# Side-chain swaps in a minibinder against Fur-regulated basic protein B

The starting design was an 86-residue minibinder that laid two helices along a helical stretch of its target, Fur-regulated basic protein B from Bacilli. All structures and binding effects described here were computed rather than measured.

Target sequence: MMNDPERQKMREAVKRTIDMNRALLEKAEELLNENKHLEEENKKWREFYESGSRIYRISQGNQPPTKE

Starting binder: SKKKKKKEGGDDDLVVEELEKFLKSNQPLISVARSAIKAGEKDLVKILLKSFKDNLEFLEKNVPPDLRKDVVKEMKKLAKEVEKEM

A model of the two together, with the target as the first chain:
């Protein structure tokens, strides 16, 4: 059983914990969103490099000598 | 449908109300931890789960058993679920 001063301190600690959870969740969500954005950027760069590598090979190796 | 929730006193009602807010503030730690698992963010999962478990320990040390029993049971269940998903 808690007396009045103990209940007051508990209530304040609960409010402080709620605020800390909110701050942690905001940072965690920012990190996850940034990671998702970076993964999407890496996928776009990987696909771009793969497409460019394919185009480069066609330009270098697959073009027949036509103008002789 | 017997409404026998509260009597006079009011002190336990205020504590129960704060515990409901406490539980609601801790549940998203689990939801975000699950998202972190999907993202492969293992260190973030550990941080979120540790914070959740520290908050559970706070309840066990600071809240009378009769008031904390249901919240503690739910929080232990949620922590266990995340540990299995890791």
């Amino acid at each position: 059983m808690m007396n009045d001063p103990e209940r007051q301190k508990m209530r304040e600690a609960v409010k402080r914990t709620i605020d800390m959870n909110r701050a942690l969740l905001e940072k965690a969500e920012e990190l996850l969103n940034e990671n998702k954005h970076l993964e999407e950027e890496n996928k776009k760069w990987r696909e771009f490099y793969e497409s460019g590598s394919r185009i480069y090979r066609i330009s270098q190796g697959n073009q027949p000598p036509t103008k002789e | 449908s017997k409404k026998k929730k509260k009597k006079e006193g009011g002190d336990d009602d205020l504590v129960v109300e704060e515990l409901e807010k406490f539980l609601k503030s801790n549940q998203p730690l689990i939801s975000v931890a699950r998202s972190a698992i999907k993202a492969g963010e293992k260190d973030l999962v550990k941080i979120l789960l540790k914070s959740f478990k520290d908050n559970l320990e706070f309840l066990e040390k600071n809240v009378p058993p009769d008031l904390r029993k249901d919240v503690v049971k739910e929080m232990k269940k949620l922590a266990k679920e995340v540990e299995k998903e890791m």

At one end of the interface, binder D11 formed a salt bridge with target R7, and binder E18 rested against target R11. Binder F22 and F58 both met target V14. In the middle, binder S25, N26 and N55 hydrogen bonded to target N21. Beyond that, binder P28, L29, V32, A36, L44 and L48 covered a hydrophobic strip formed by target L24, L25, A28 and L32.

Each step made several swaps in the parent sequence, meaning the best binder up to that point, and was judged against it.

## Step 1: E to I at position 18, K to R at position 24, F to N at position 58

This variant was predicted to lose affinity, and the parent sequence stayed. In the binder's first helix, I18 reached target M10 and V14 as well as R11, while position 24 had no steady contact before or after. In the second helix, the small, polar N58 gave up the ring's packing against target A13 and V14. The new hydrophobic contacts may not have made up for losing both a ring and a negative charge near target R11.

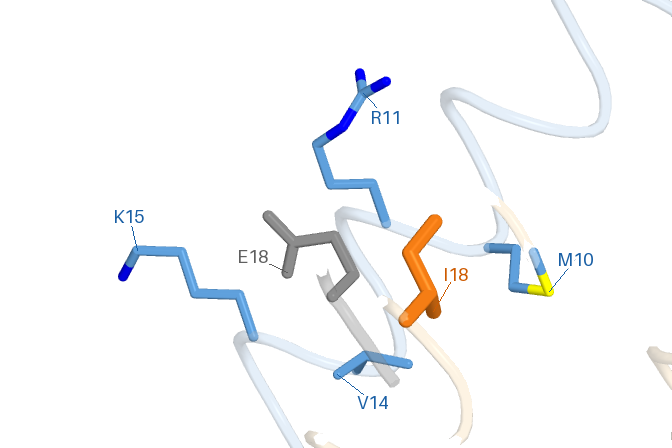
E to I at position 18 beside target M10, R11, V14 and K15, with the old side chain gray, the new one orange and target residues blue. In every panel, a dashed line is a polar contact in that particular model; the text counts only contacts that most of the models share.

## Step 2: E to L at position 18, P to E at position 28, L to I at position 44

Predicted binding fell sharply, and the swaps were dropped. Binder L18 kept target R11 and added K15, but binder E28 only grazed target L25, where proline had packed. Binder I44 traded target A28 for L31 while keeping L32, and binder D11 lost its salt bridge. A charge beside the hydrophobic strip and a differently branched side chain within it were both plausible costs.

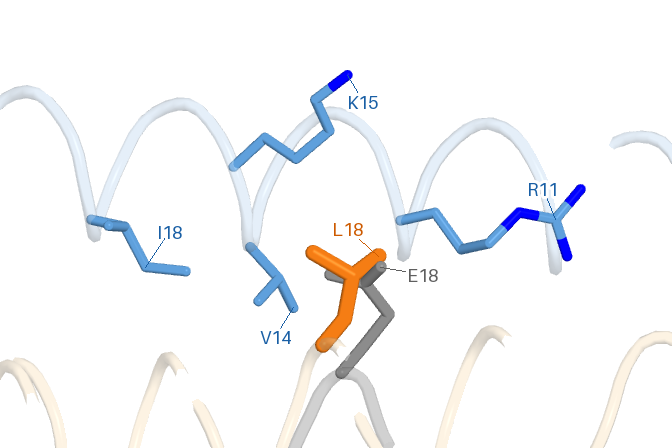
E to L at position 18, with target R11, V14, K15 and I18.

## Step 3: S to G at position 25, N to E at position 62, P to A at position 64

The variant was modelled as a far worse binder than the parent sequence and was set aside. It could not be placed reliably on the target, so its contacts were unknown. Binder S25 had packed against target I18 and hydrogen bonded to N21, while binder P64 and, faintly, N62 had touched target M2. Glycine has no hydroxyl and tends to loosen helices, which may have contributed.

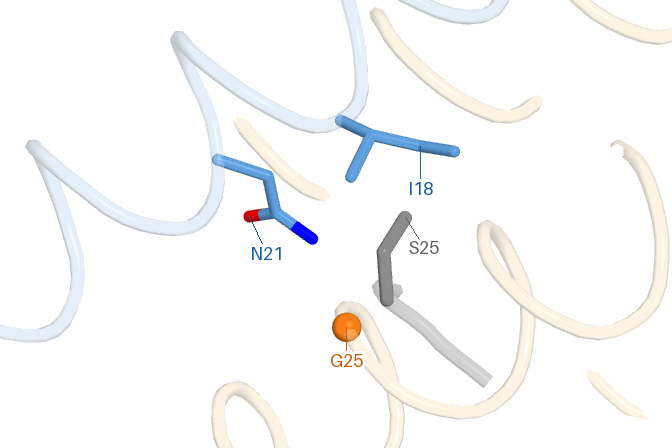
S to G at position 25, with target I18 and N21.

## Step 4: S to N at position 35, L to V at position 44

This pair was expected to cost a great deal of affinity and was not kept. No dependable bound structure emerged. In the parent sequence, binder S35 only brushed target L32, whereas binder L44 packed against A28 and L32. Valine is shorter than leucine and less suited to a helix, so it may have covered that patch poorly.

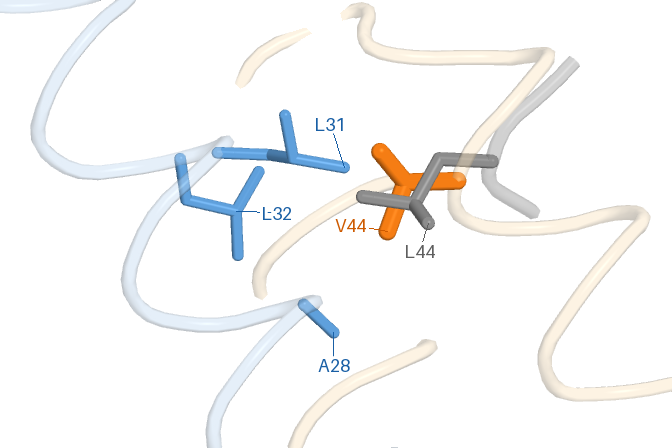
L to V at position 44, with target A28, L31 and L32.

## Step 5: E to I at position 18, S to A at position 51, F to S at position 58

Computed binding went down, leaving the parent sequence in place. Binder I18 again spread across target M10, R11 and V14. Binder A51 retained a faint touch on target L24 but none on N21, and binder S58 scarcely reached target A13. As in step 1, positions 18 and 58 changed together, so neither could be singled out.

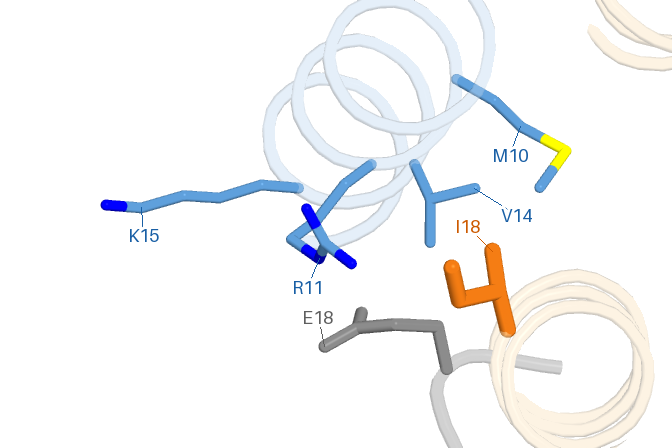
E to I at position 18, with target M10, R11, V14 and K15.

## Step 6: S to W at position 25, A to L at position 39

This variant was predicted to be a much poorer binder and was discarded. Its position on the target was uncertain. Binder A39 had made only glancing contact with target L32 and E39, but binder S25 had sat close against target I18 and N21. Tryptophan was probably too bulky for that space. Together with the glycine result, this hinted that both serine's size and its hydroxyl mattered.

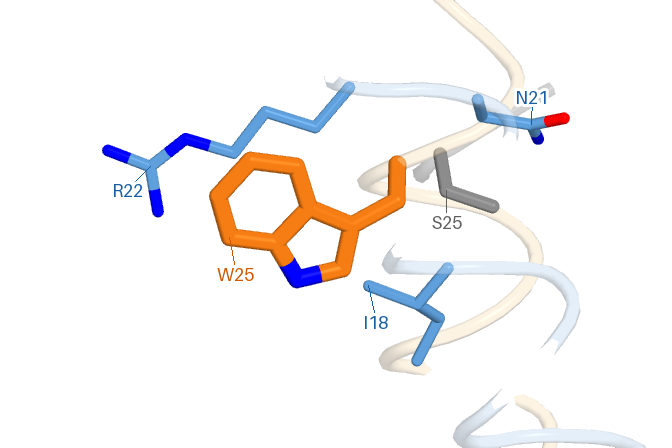
S to W at position 25, with target I18, N21 and R22.

## Step 7: D to L at position 11, F to H at position 52, F to T at position 58

A large loss of affinity was predicted, and the parent sequence stood. The variant had no convincing bound arrangement. Leucine could not replace the salt bridge from binder D11 to target R7, although it removed a like charge near target D4. Binder F52 had no steady target contact, so histidine there may have disturbed the binder's own fold. Threonine at position 58 also removed the ring facing target A13 and V14.

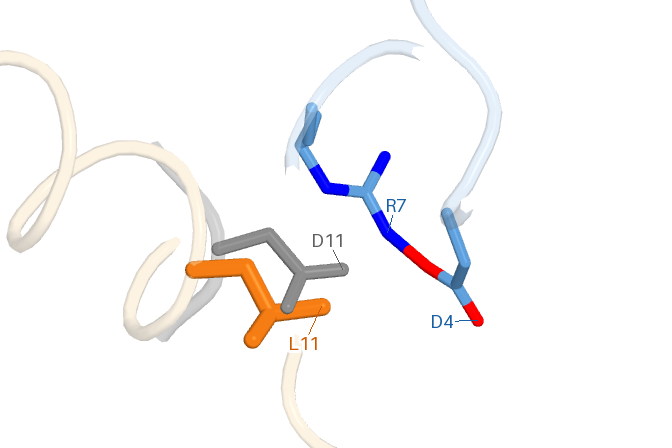
D to L at position 11, with the variant laid onto the parent sequence's pose beside target D4 and R7.

## Step 8: D to P at position 11, L to N at position 44, L to F at position 48

Modelled binding dropped steeply, and these swaps were left behind. No trustworthy complex was available to explain why. Proline removed the charge facing target R7. Binder L44 and L48 had together covered target L24, A28 and L32, a hydrophobic surface that a polar amide and a larger ring may have fitted badly.

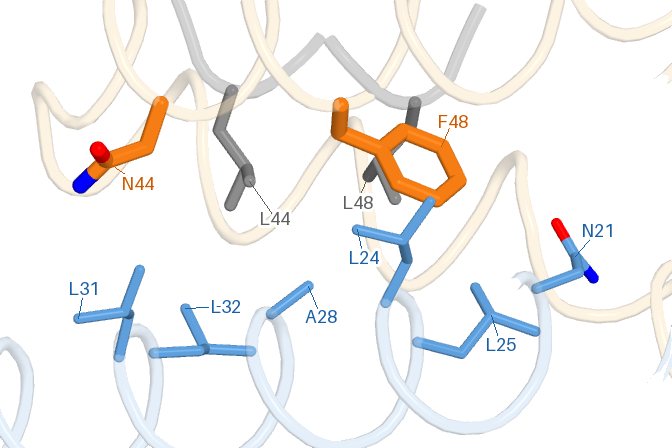
L to F at position 48 and L to N at position 44, with target N21, L24, L25, A28, L31 and L32.

## Step 9: K to R at position 3, P to S at position 28, S to R at position 35

The variant was predicted to be a better binder and became the parent sequence. Where binder S35 had hardly reached target L32, R35 packed against it and formed a salt bridge with target E29. Arginine suits such a site because its long stem can lie on a leucine while its charged tip meets an acid. Binder S28 kept the contact with target L25 and may have eased the strain proline puts on a helix, while position 3 still made no steady contact.

Elsewhere, binder D12 gained a salt bridge with target R7, binder L14 met target R11, and binder S25 lost its backbone hydrogen bond to target N21. Binder R35 offered the most visible explanation, but it was never tested alone.

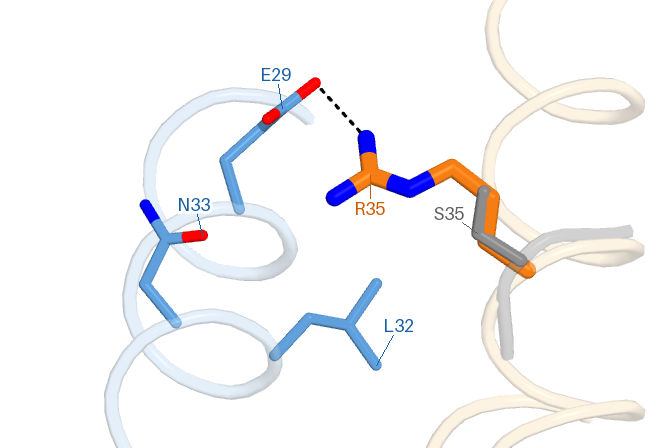
S to R at position 35, with target E29, L32 and N33.

## Step 10: D to S at position 12, L to D at position 14

This variant was expected to keep about the same affinity, so it was not adopted. Binder S12 lost the salt bridge to target R7, while D14 lay against target R11 as leucine had. Binder E18 gained a salt bridge with that same R11, perhaps offsetting the loss.

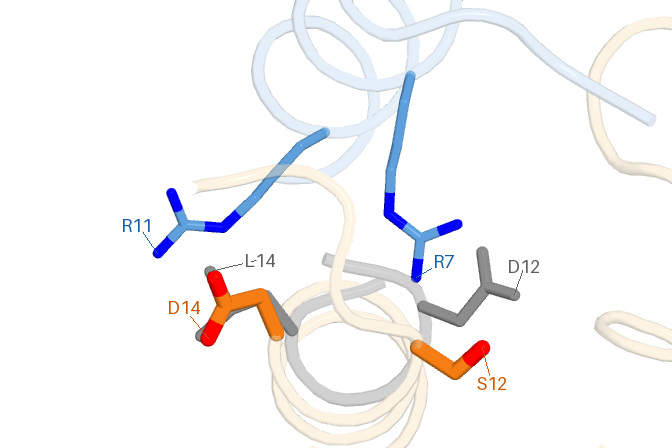
L to D at position 14 and D to S at position 12, with target R7 and R11.

## Step 11: N to Y at position 26, P to Y at position 64

Predicted binding stayed roughly level, and the parent sequence was retained. Binder Y26 merely skimmed target N21, losing the asparagine's hydrogen bond. In the binder's loop, Y64 packed against target R7 and M10, where proline had met M2 and M10. The hydrogen bond from position 26 appeared dispensable, though new packing may have compensated.

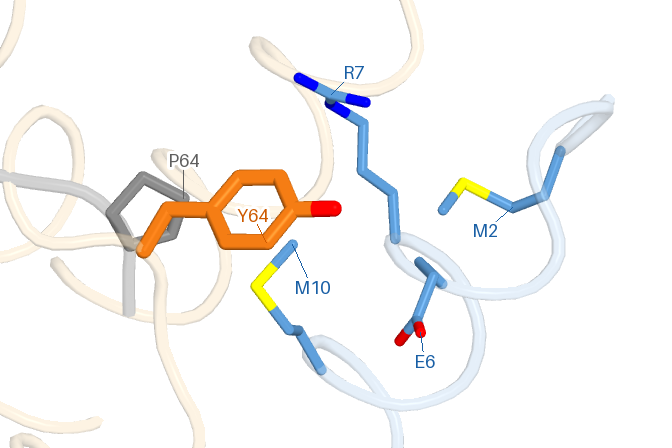
P to Y at position 64, with target M2, E6, R7 and M10.

## Step 12: D to E at position 12, V to M at position 15

The variant was modelled as about as good a binder as the parent sequence and did not replace it. Binder E12 lost the salt bridge to target R7. The longer M15 shifted its packing from target R7 and M10 to M10, R11 and V14, suggesting room for more than one hydrophobic shape.

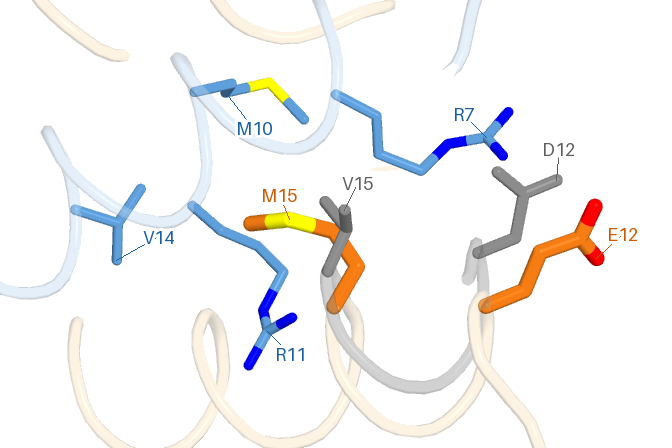
V to M at position 15 and D to E at position 12, with target R7, M10, R11 and V14.

## Step 13: L to K at position 44, N to Y at position 55

These swaps were predicted to reduce affinity greatly and were dropped. The variant had no reliable placement. Lysine put a charge where binder L44 had covered target A28 and L32. Tyrosine replaced a compact amide that had packed against target T17 and hydrogen bonded to N21. Either mismatch could have been responsible.

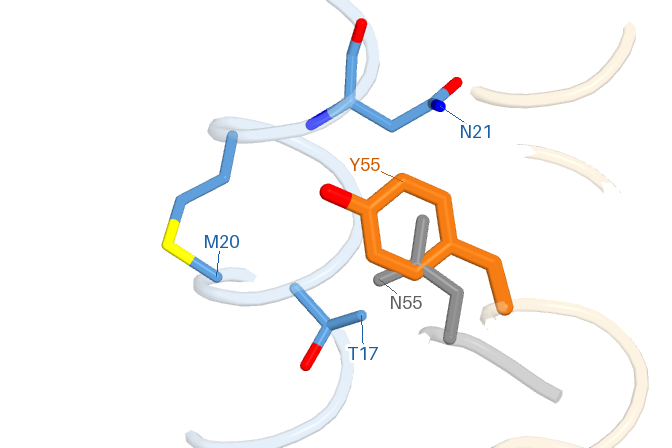
N to Y at position 55, with target T17, M20 and N21.

## Step 14: D to E at position 12, N to Q at position 26

Computed binding hardly moved, and the parent sequence stayed. This time binder E12 kept the salt bridge with target R7 and packed against it too. Binder Q26 lost the hydrogen bond to target N21, while binder E18 gained a salt bridge with target R11. Again, position 26 seemed forgiving.

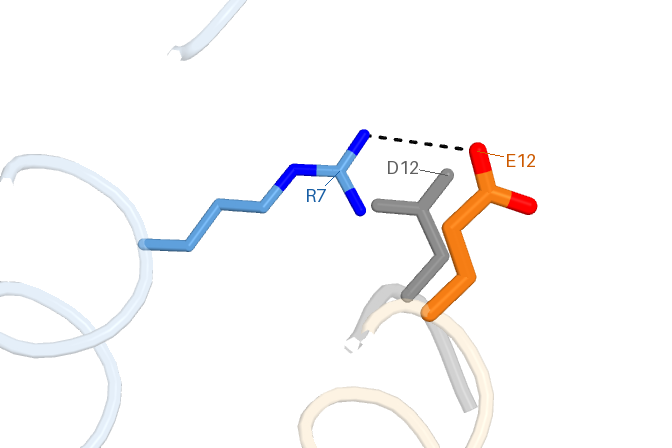
D to E at position 12, with target R7.

## Step 15: L to E at position 14, E to M at position 20, F to T at position 58

This variant was predicted to bind about as well as the parent sequence and was not carried forward. Binder E14 replaced leucine's packing against target R11 with a salt bridge, and binder E18 paired with R11 too. Position 20 had no steady contact either way. Binder T58 only grazed target A13 and T17, while binder N62 picked up A13. The ring could evidently be spared here, possibly because the new contacts compensated, which cautioned against blaming steps 1 and 5 on position 58 alone.

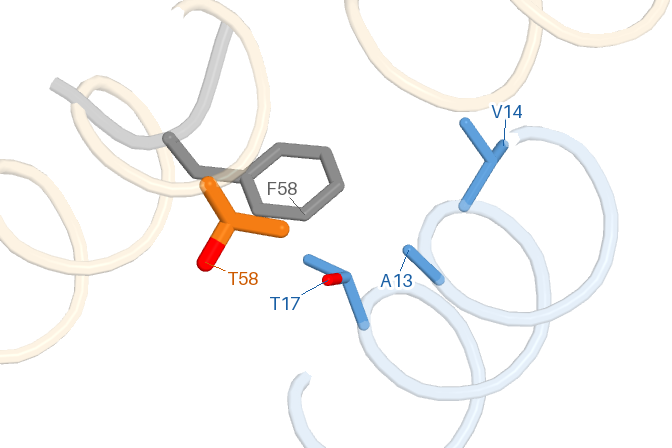
F to T at position 58, with target A13, V14 and T17.

## Step 16: E to M at position 41, K to R at position 42

The variant was predicted to gain affinity, and both swaps were kept. In the loop between the binder's helices, E41 had hydrogen bonded to target N35, whereas M41 packed against target L31, L32 and N35. Binder L44 shifted from target L32 to L31, and binder L29 gained target L24. Neither residue at position 42 made steady target contact. Methionine's flexible, hydrophobic chain probably helped by extending coverage of the leucine strip, although the swaps were not separated.

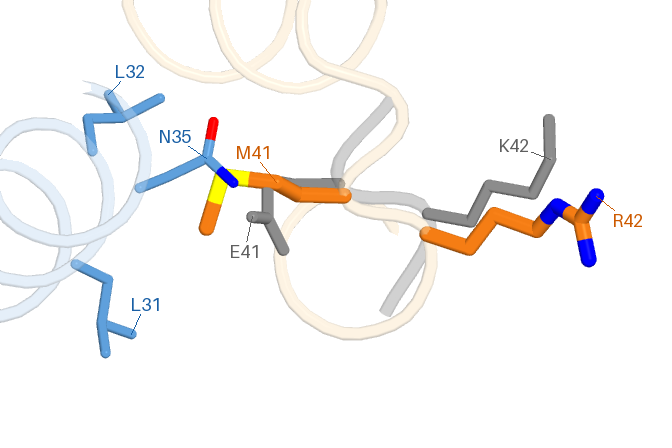
E to M at position 41 and K to R at position 42, with target L31, L32 and N35.

## The final design and what the target favors

The best design came from step 16 and carried R3, S28, R35, M41 and R42. It was predicted to bind better than the start, and its interface was modelled with confidence.

Final binder: SKRKKKKEGGDDDLVVEELEKFLKSNQSLISVARRAIKAGMRDLVKILLKSFKDNLEFLEKNVPPDLRKDVVKEMKKLAKEVEKEM

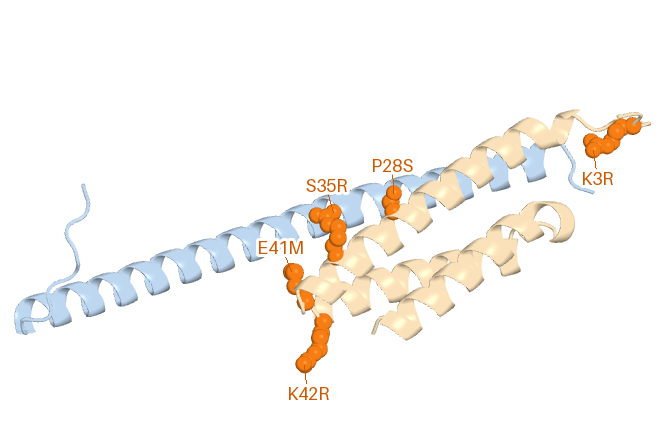
The whole final complex, with the target pale blue, the binder pale orange and side chains that differ from the start shown as orange spheres.

The predictions favored hydrophobic cover for target L24, L25, A28, L31 and L32, supplied by binder L29, V32, M41, L44 and L48. Both improvements added packing from a long side chain at this end, one of them an arginine at position 35 that also paired with target E29. Leucine looked safest at position 44: every variant with I, V, N or K there fared far worse, though each carried other swaps.

Around target N21, the predictions favored compact hydrogen-bonding residues, especially binder S25 and N55, and argued against large rings at either position or glycine at 25. Position 26 was more tolerant. Binder F22 covered target V14, T17 and I18 but was never varied, while binder F58 could be replaced in one setting.

Near target R7 and R11, the predictions favored an acidic binder surface, with latitude at positions 12 and 14 and either valine or methionine at 15. Variants that replaced binder D11 or E18 with nonpolar residues all lost predicted affinity, again alongside other swaps, so keeping those acids was the better-supported choice.